# Substitutions in a minibinder for a Streptomyces SseB domain protein

The target is an SseB protein N-terminal domain-containing protein from Streptomyces.

Target sequence, possibly a single domain: MGELARREAANDGAQWVAAAHTDPEQVWREWNQPLAVALVPAGREWDAVAMPYARWQAVEWDMGSGAWINTPVLADETTGQVYLFVPVGTAKNWSEPGTTALGEGSWLVVSKPGGRFRRAVGAWIQPPGLMTRLTDPDQLRASLRHTADCQEDSQ

Starting minibinder sequence: MKTFEEIKALLKEAEGERGIKLSDEDAERGTMIAFDNVRNFGVDPDEAVQIALDAVEELQREQ

Predicted starting complex, target first:
Amino acid sequence: MGELARREAANDGAQWVAAAHTDPEQVWREWNQPLAVALVPAGREWDAVAMPYARWQAVEWDMGSGAWINTPVLADETTGQVYLFVPVGTAKNWSEPGTTALGEGSWLVVSKPGGRFRRAVGAWIQPPGLMTRLTDPDQLRASLRHTADCQEDSQ
Amino acid sequence: MKTFEEIKALLKEAEGERGIKLSDEDAERGTMIAFDNVRNFGVDPDEAVQIALDAVEELQREQ
């Protein structure tokens, strides 16, 4: 991928993130500040499901690579949470143990997609881009239930 | 549940306890991080401001 194409891909991802805010320019202004993280609301363009990193690794493996093509994945290393992006409305009826659903009224701390450095908060494991898809909530729910049985230390 | 301004006051108090002073901008970001952790995950507010200060320190080192 050439330098120009890489810049365009990163810019498309940043636009996807900023579009979640009612004032996208505020997101860009926040990214231009020294800490270079911004707050974006859930519940407008997408909801989010948060889970511990180890939990995400299990479902990521279980669902297979095809399920994750172009789906954004965000990490917060200070809390050990991974955020998956799901259709608006998913949070309203979400009840899967060990996960937290974030809809209207919730916010995420995000770094600008395409950054070259790891971030303690708001780091993109898989950044959004032009072809961004949301994670399928029915597949995610099924995988969480399937892998919960495999991961329980009930013996 | 504590308001944003109440969390900001707790963060400022925690800054003093650590002997640090954040710029207004960094304190605002720290307050937002703490406030969202309280709202999203039910983190105890005093713990949330400590997590937020740790996160701000790490983000500053990444600059």
């Amino acid at each position: 991928m050439g330098e120009l194409a890489r810049r365009e891909a990163a810019n498309d991802g940043a636009q996807w993130v900023a579009a979640a805010h009612t004032d996208p320019e505020q997101v860009w202004r926040e990214w231009n500040q020294p800490l270079a993280v911004a707050l974006v609301p859930a519940g407008r363009e997408w909801d989010a499901v948060a889970m511990p990193y180890a939990r995400w690794q299990a479902v990521e493996w279980d669902m297979g690579s095809g399920a994750w093509i172009n789906t954004p994945v965000l990490a917060d290393e200070t809390t050990g949470q991974v955020y998956l992006f799901v259709p608006v409305g998913t949070a309203k009826n979400w009840s899967e143990p060990g996960t937290t659903a974030l809809g209207e009224g919730s916010w995420l701390v995000v770094s600008k997609p395409g950054g070259r450095f790891r971030r303690a908060v708001g780091a993109w494991i898989q950044p959004p881009g032009l072809m961004t898809r949301l994670t399928d909530p029915d597949q995610l729910r099924a995988s969480l239930r399937h892998t919960a049985d495999c991961q329980e230390d009930s013996q | 549940m504590k308001t944003f301004e109440e969390i900001k006051a707790l963060l400022k108090e925690a800054e003093g306890e650590r002997g640090i002073k954040l710029s207004d901008e960094d304190a605002e970001r720290g307050t937002m991080i703490a406030f969202d952790n309280v709202r999203n995950f039910g983190v105890d507010p005093d713990e949330a401001v400590q997590i937020a200060l740790d996160a701000v320190e790490e983000l500053q080192r990444e600059q």

Every structure and outcome here is a computed prediction about the interface, and none comes from a laboratory measurement.

## L59Q

Is the L59Q design predicted to bind better than the starting sequence, worse, or the same? Far worse. Leu59, on the binder's third helix, rests against the target's Leu35 and Val37. With glutamine there, the binder cannot be placed reliably on the target. A polar amide is probably a poor partner for these hydrophobic side chains. The starting design remains the parent sequence, the best so far and the basis for the next substitution.

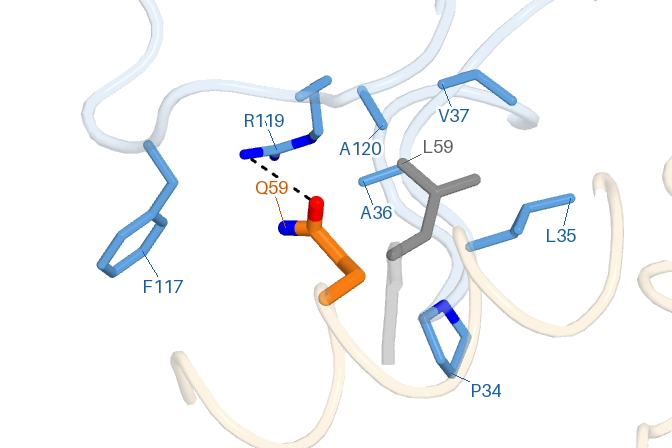
L59Q near target Leu35, Val37 and Arg119, with the old side chain gray, the new one orange and target residues blue. The close-ups each come from a single predicted structure, whose polar contacts are dashed; the text counts only contacts that most of the models share.

## N40W

Does N40W leave predicted binding unchanged? No, it drops sharply. Asn40, on the binder's second helix, touches target Leu102, whereas the tryptophan design has no dependable docked arrangement. A nearby leucine might seem to invite a large hydrophobic ring, but there may be too little room for one. Asn40 stays.

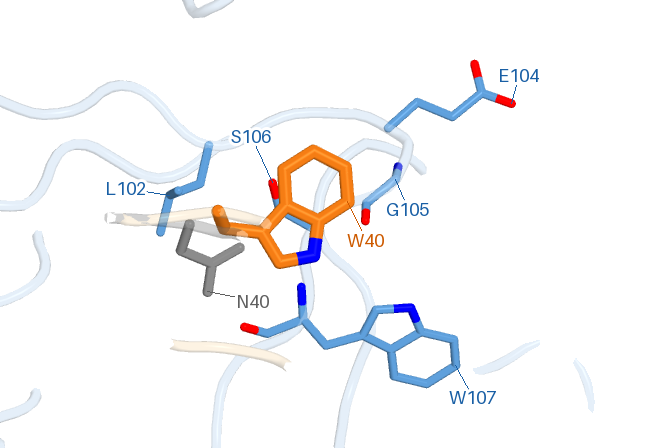
N40W laid onto the parent's pose, beside target Leu102, Ser106 and Trp107.

## D26T

Does D26T favor binding or disfavor it? Neither, the prediction suggests. Aspartate and threonine both lie against target Leu35 from this position on the binder's second helix, although neighboring binder Glu25 loses touch with target Gln33. The negative charge appears dispensable when another small polar residue takes its place. The parent sequence keeps Asp26.

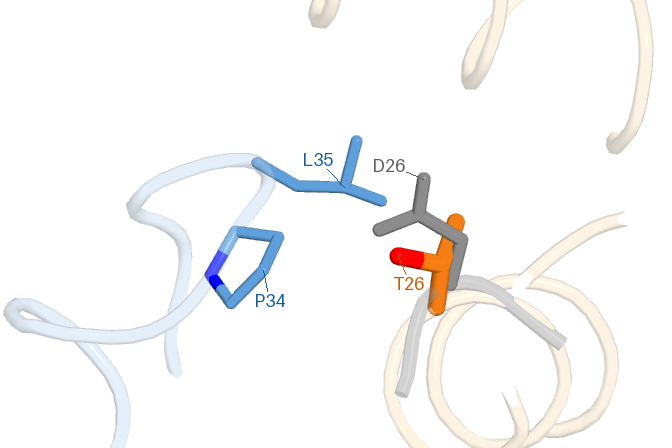
D26T beside target Pro34 and Leu35.

## E62R

Before E62R goes on an order sheet, is it expected to hurt binding? Yes, severely. Glu62, near the end of the binder's third helix, forms a salt bridge with target Arg119 and a hydrogen bond to the backbone of target Ala120. The arginine design yields no trustworthy complex. Reversing the charge plausibly removes an attraction that this parent sequence depends on, and the substitution is dropped.

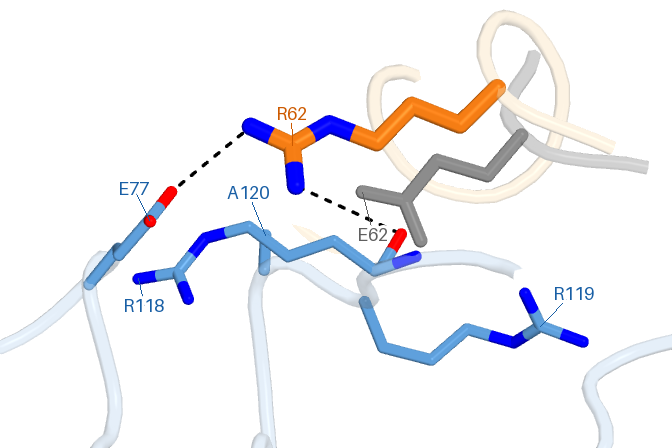
E62R with target Glu77, Arg118, Arg119 and Ala120.

## R29A

Is modelled binding better, worse or the same with R29A? Far better. Arg29, on the binder's second helix, touches target Leu35 and forms a salt bridge with target Glu30. Alanine keeps only the Leu35 contact. Elsewhere, binder Met32 now meets target Glu30 and Val37, and binder Phe4 reaches target Leu39, while binder Leu59 leaves Val37.

A likely reading is that the long arginine keeps the surfaces from settling together, at a cost greater than its salt bridge repays. The R29A design becomes the parent sequence.

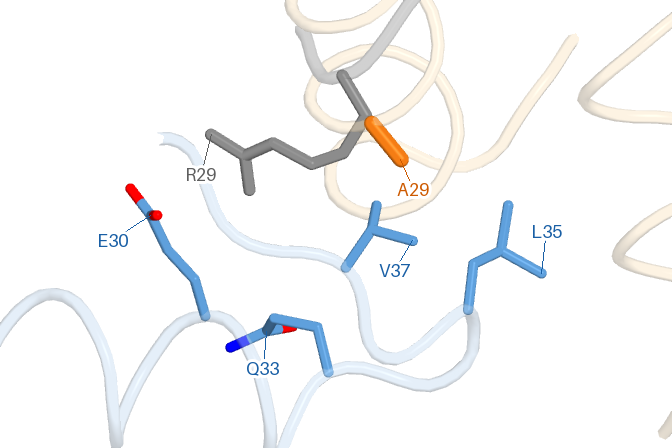
R29A with target Glu30, Gln33, Leu35 and Val37.

## V56D

Is computed binding unchanged by V56D? No, it falls a long way. Val56, on the binder's third helix, is among the residues surrounding target Leu35. With aspartate, no convincing binding arrangement emerges. Pressing a carboxylate against leucine would strip away its water without offering a polar partner, which may explain the loss. Val56 is retained.

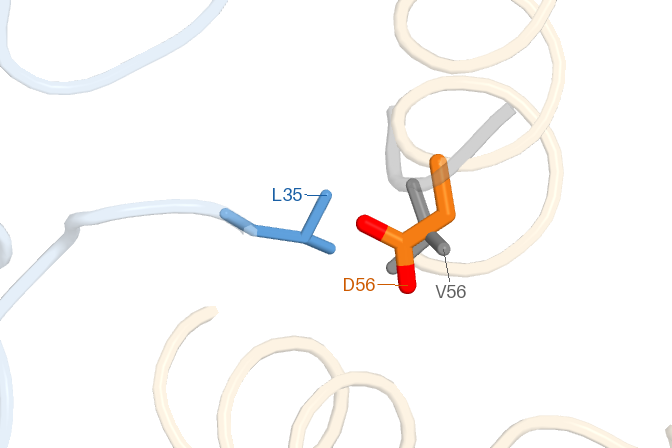
V56D laid onto the parent's pose, next to target Leu35.

## N40R

Does the prediction favor N40R or disfavor it? It strongly disfavors it. In the current parent sequence, Asn40 touches target Leu102 and hydrogen bonds to the backbone of target Trp107. Arginine merely grazes this region and loses the bond. Binder Phe4, Glu25 and Ala29 also lose contacts, while Leu59 and Gln60 gain some, suggesting that the longer side chain shifts the whole binder. The substitution is set aside.

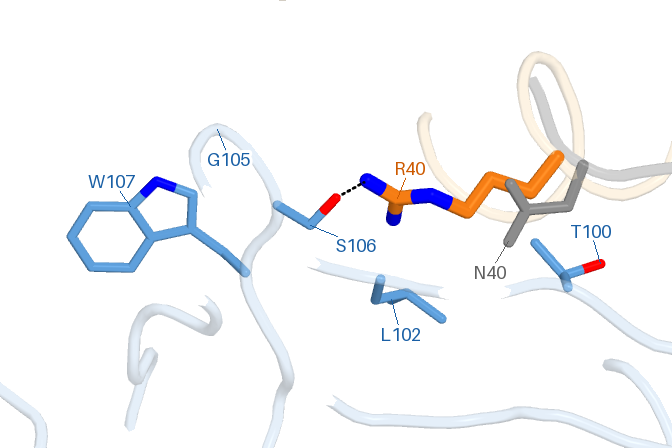
N40R near target Thr100, Leu102 and Trp107, with the old binder laid onto the new pose.

## I51T

If you order I51T, should you expect binding to suffer? No, it is essentially neutral. Threonine preserves the contact that Ile51, on the binder's third helix, makes with target Thr78, and binder Asn37 gains one with target Thr79. This spot seems to tolerate a smaller, more polar residue. With no clear gain, Ile51 stays.

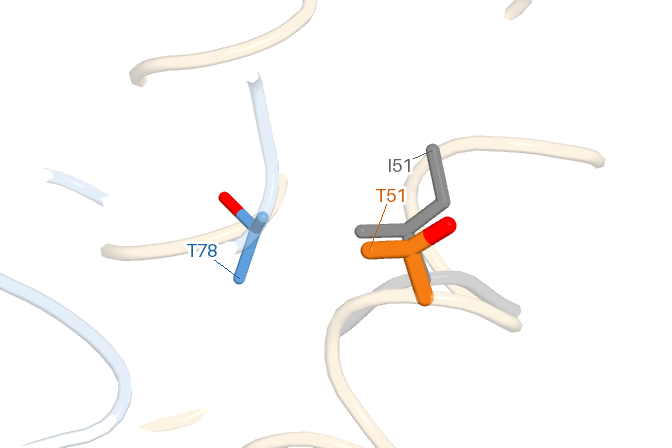
I51T next to target Thr78.

## F41H

Is the F41H design predicted to be better than the parent sequence, worse, or the same? Worse. Phe41, on the binder's second helix, nestles among target Ala50, Thr79, Gln81, Tyr83 and Thr100. Histidine hydrogen bonds to Tyr83 but no longer reaches Ala50 or Thr100. Hydrogen bonds from binder Asp36 to target Tyr83 and from binder Asn37 to target Thr78 also disappear. The larger, nonpolar ring probably fills this site better, and Phe41 is kept.

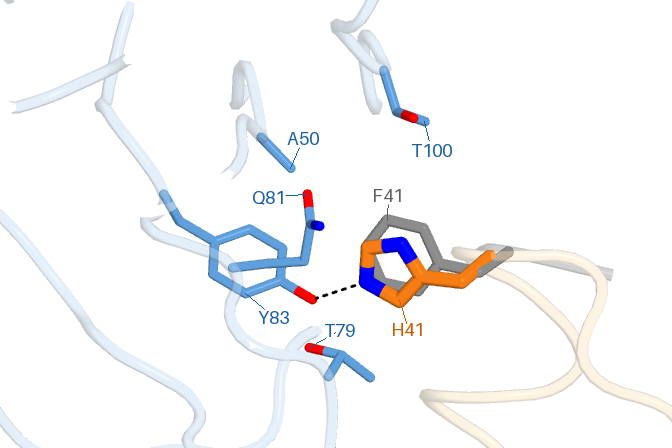
F41H among target Ala50, Thr79, Gln81, Tyr83 and Thr100.

## N37H

Does N37H leave modelled binding where it is? Yes, about unchanged. On the binder's second helix, Asn37 hydrogen bonds to target Thr78. Histidine does too, while also bonding to that residue's backbone and touching target Thr79. Binder Leu59 gains target Val121, but binder Asp36 loses its bond to target Tyr83 and binder Ile51 leaves Thr78. The gains and losses may cancel, and the parent sequence stands.

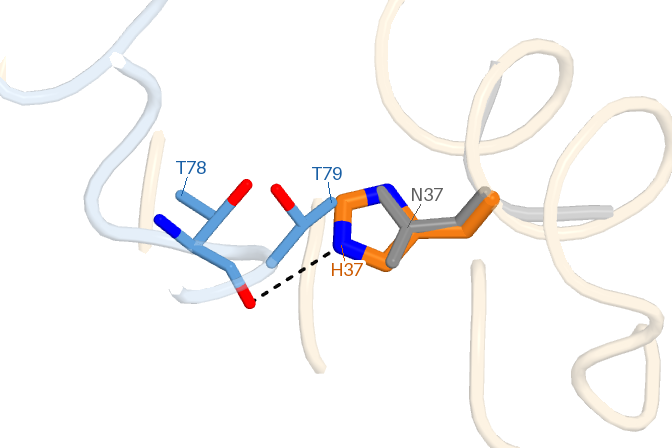
N37H beside target Thr78 and Thr79.

## D36S

Is D36S predicted to favor binding or disfavor it? To favor it. Asp36, on the binder's second helix, hydrogen bonds to target Tyr83 and touches target Val109, but it also sits close to the negative charge of target Asp76. Serine bonds instead to the backbone of target Trp107. Binder Ile33 takes up the Val109 contact, and binder Asn37 loses its bond to target Thr78.

The benefit plausibly comes from relieving charge repulsion while keeping a group that can hydrogen bond. The parent sequence now carries R29A+D36S.

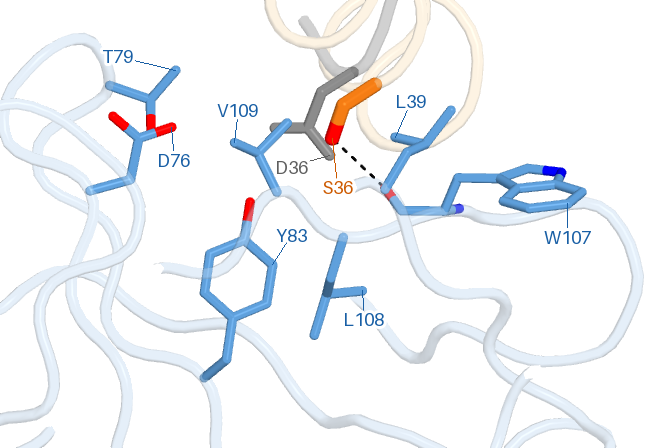
D36S with target Asp76, Tyr83, Trp107 and Val109.

## N40E

Before you add N40E to an order, does it hurt predicted binding? Yes, binding suffers. Glutamate still touches target Leu102 and gains a hydrogen bond to target Tyr83, but it gives up asparagine's bond to the target Trp107 backbone. Binder Leu59 also parts from target Arg119. Once more, a larger side chain seems to fit less well than the compact amide, so Asn40 remains.

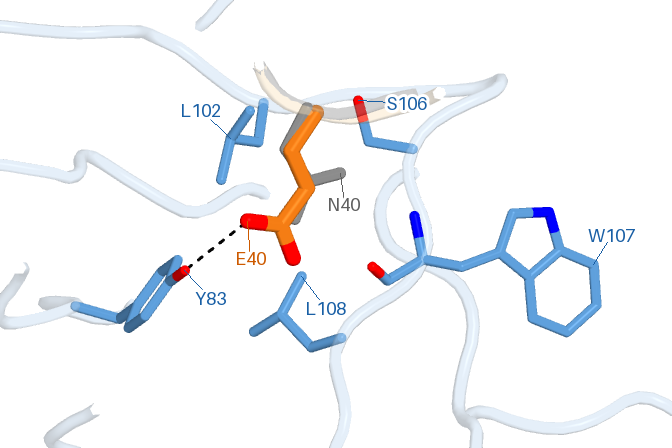
N40E with target Tyr83, Leu102 and Trp107.

## E25H

Does E25H make computed binding better, worse or the same? About the same. Glu25, on the binder's second helix, lies along Gln33 and Pro34 in a target loop. Histidine keeps both contacts and adds a hydrogen bond to Gln33. Such a bond may be worth little if it only replaces one to water. The substitution is not carried forward.

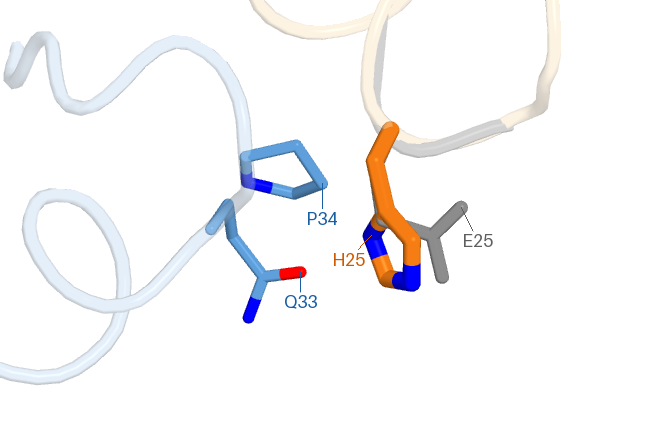
E25H beside target Gln33 and Pro34.

## E62R revisited

With R29A+D36S in place, does E62R leave predicted binding unchanged? Yes, essentially. The binder loses glutamate's salt bridge to target Arg119, but arginine pairs with target Glu77, hydrogen bonds to the backbone of target Arg118 and touches target Ala120. Binder Ile51 loses its contact with target Thr78.

The same substitution is very damaging in the starting sequence, so a better seated binder may be what lets arginine find other partners. Glu62 stays in the parent sequence.

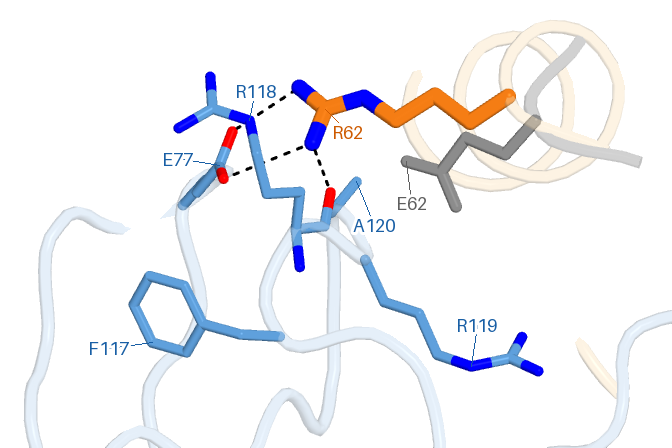
E62R among target Glu77, Phe117, Arg118, Arg119 and Ala120.

## D26L

Does D26L favor or disfavor modelled binding? It disfavors it. Leucine touches target Leu35, as aspartate does. Binder Glu25 loses target Gln33, and distant binder Glu62 trades its salt bridge with target Arg119 for a backbone hydrogen bond. The local contacts do not explain the decline, since the neutral D26T design also loses Gln33. Asp26 is kept.

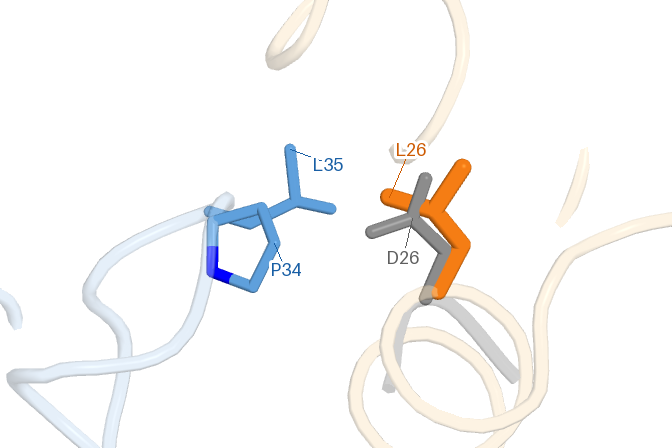
D26L beside target Pro34 and Leu35.

## Q63R

Would ordering Q63R mean accepting weaker predicted binding? No, it is about neutral. Gln63, the binder's last residue, hydrogen bonds to the backbone of target Pro34. Arginine instead leans against Pro34 and neighboring Leu35. Chain ends are often mobile, which may make this an even exchange. The parent sequence is unchanged.

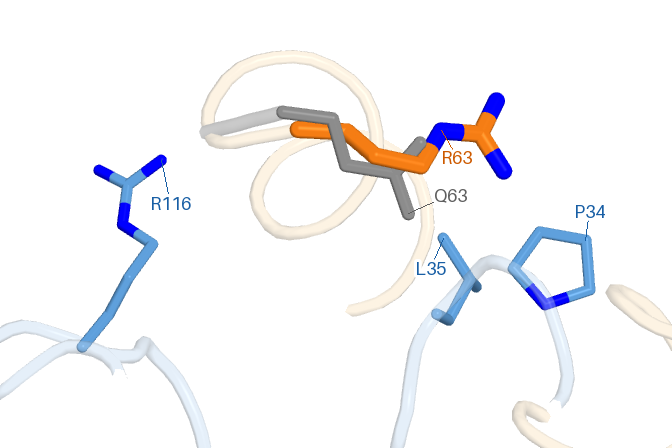
Q63R with target Pro34, Leu35 and Arg116.

## N40R revisited

With Ser36 in the binder, is N40R predicted to be better, worse or the same? Worse. Arginine now forms a salt bridge with target Asp76, hydrogen bonds to target Tyr83 and touches target Leu102, Trp107 and Leu108. Binder Arg39 also reaches Trp107. Yet, as with N40E, the bond to the Trp107 backbone is gone, and binder Leu59 leaves target Arg119. The added contacts apparently cannot make up for asparagine's fit, and Asn40 stays.

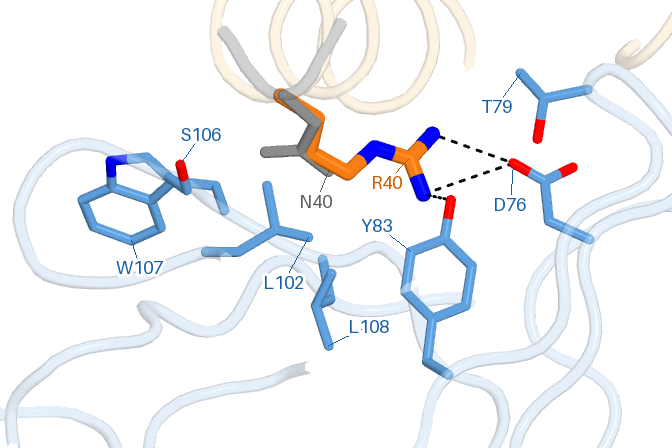
N40R with target Asp76, Tyr83, Leu102, Trp107 and Leu108.

## N37H revisited

Does N37H leave the computed binding of the R29A+D36S design unchanged? Yes, more or less. Binder Asn37 now only brushes target Asp76, Thr78 and Thr79, whereas histidine sits against both threonines and hydrogen bonds to Thr78. In exchange, binder Ser36, Ile51 and Leu59 lose their links to target Trp107, Thr78 and Arg119, respectively. Local gains again seem offset elsewhere, and Asn37 is retained.

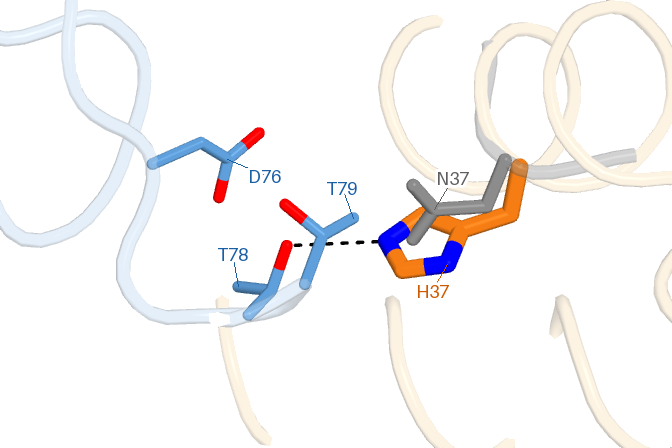
N37H with target Asp76, Thr78 and Thr79.

## What the target wants from a binder

The best design overall is R29A+D36S, which is predicted to bind far better than the starting sequence.

Its sequence is: MKTFEEIKALLKEAEGERGIKLSDEDAEAGTMIAFSNVRNFGVDPDEAVQIALDAVEELQREQ

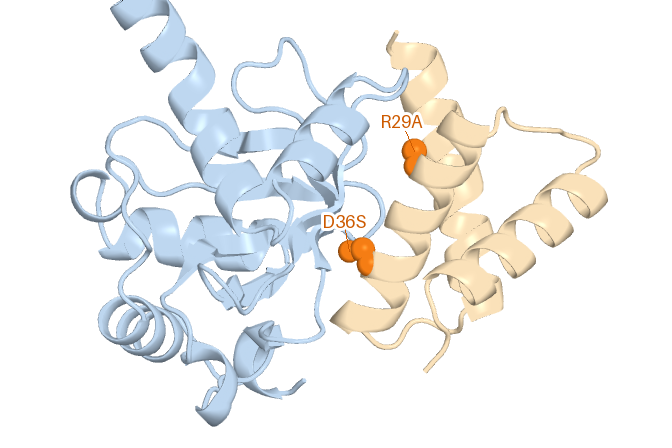
The whole final complex, with the target pale blue, the binder pale orange and the R29A+D36S side chains as orange spheres.

The predictions favor hydrophobic side chains around target Leu35, supplied by binder Val56 and Leu59, together with a small alanine at position 29. Nearby, binder Phe4, Met32 and Phe35 cover target Leu39, and binder Ile33 meets target Val109 and Val121, although no substitution tests those positions.

Along the binder's second helix, the predictions prefer a small, uncharged serine at 36 and a compact asparagine at 40, both hydrogen bonding to the target Trp107 backbone, followed by phenylalanine at 41 against target Tyr83. Binder Glu62 pairs with target Arg119, and arginine is tolerated in its place only in the improved design. Binder positions 25, 37, 51 and 63 accept the substitutions tried without clear benefit.

The predictions argue against polar or charged replacements at binder positions 56 and 59, a long arginine at 29, a negative charge at 36, larger residues at 40, histidine at 41 and leucine at 26. Throughout, an extra hydrogen bond or salt bridge is a poor guide to predicted binding unless you also check what the rest of the interface gives up.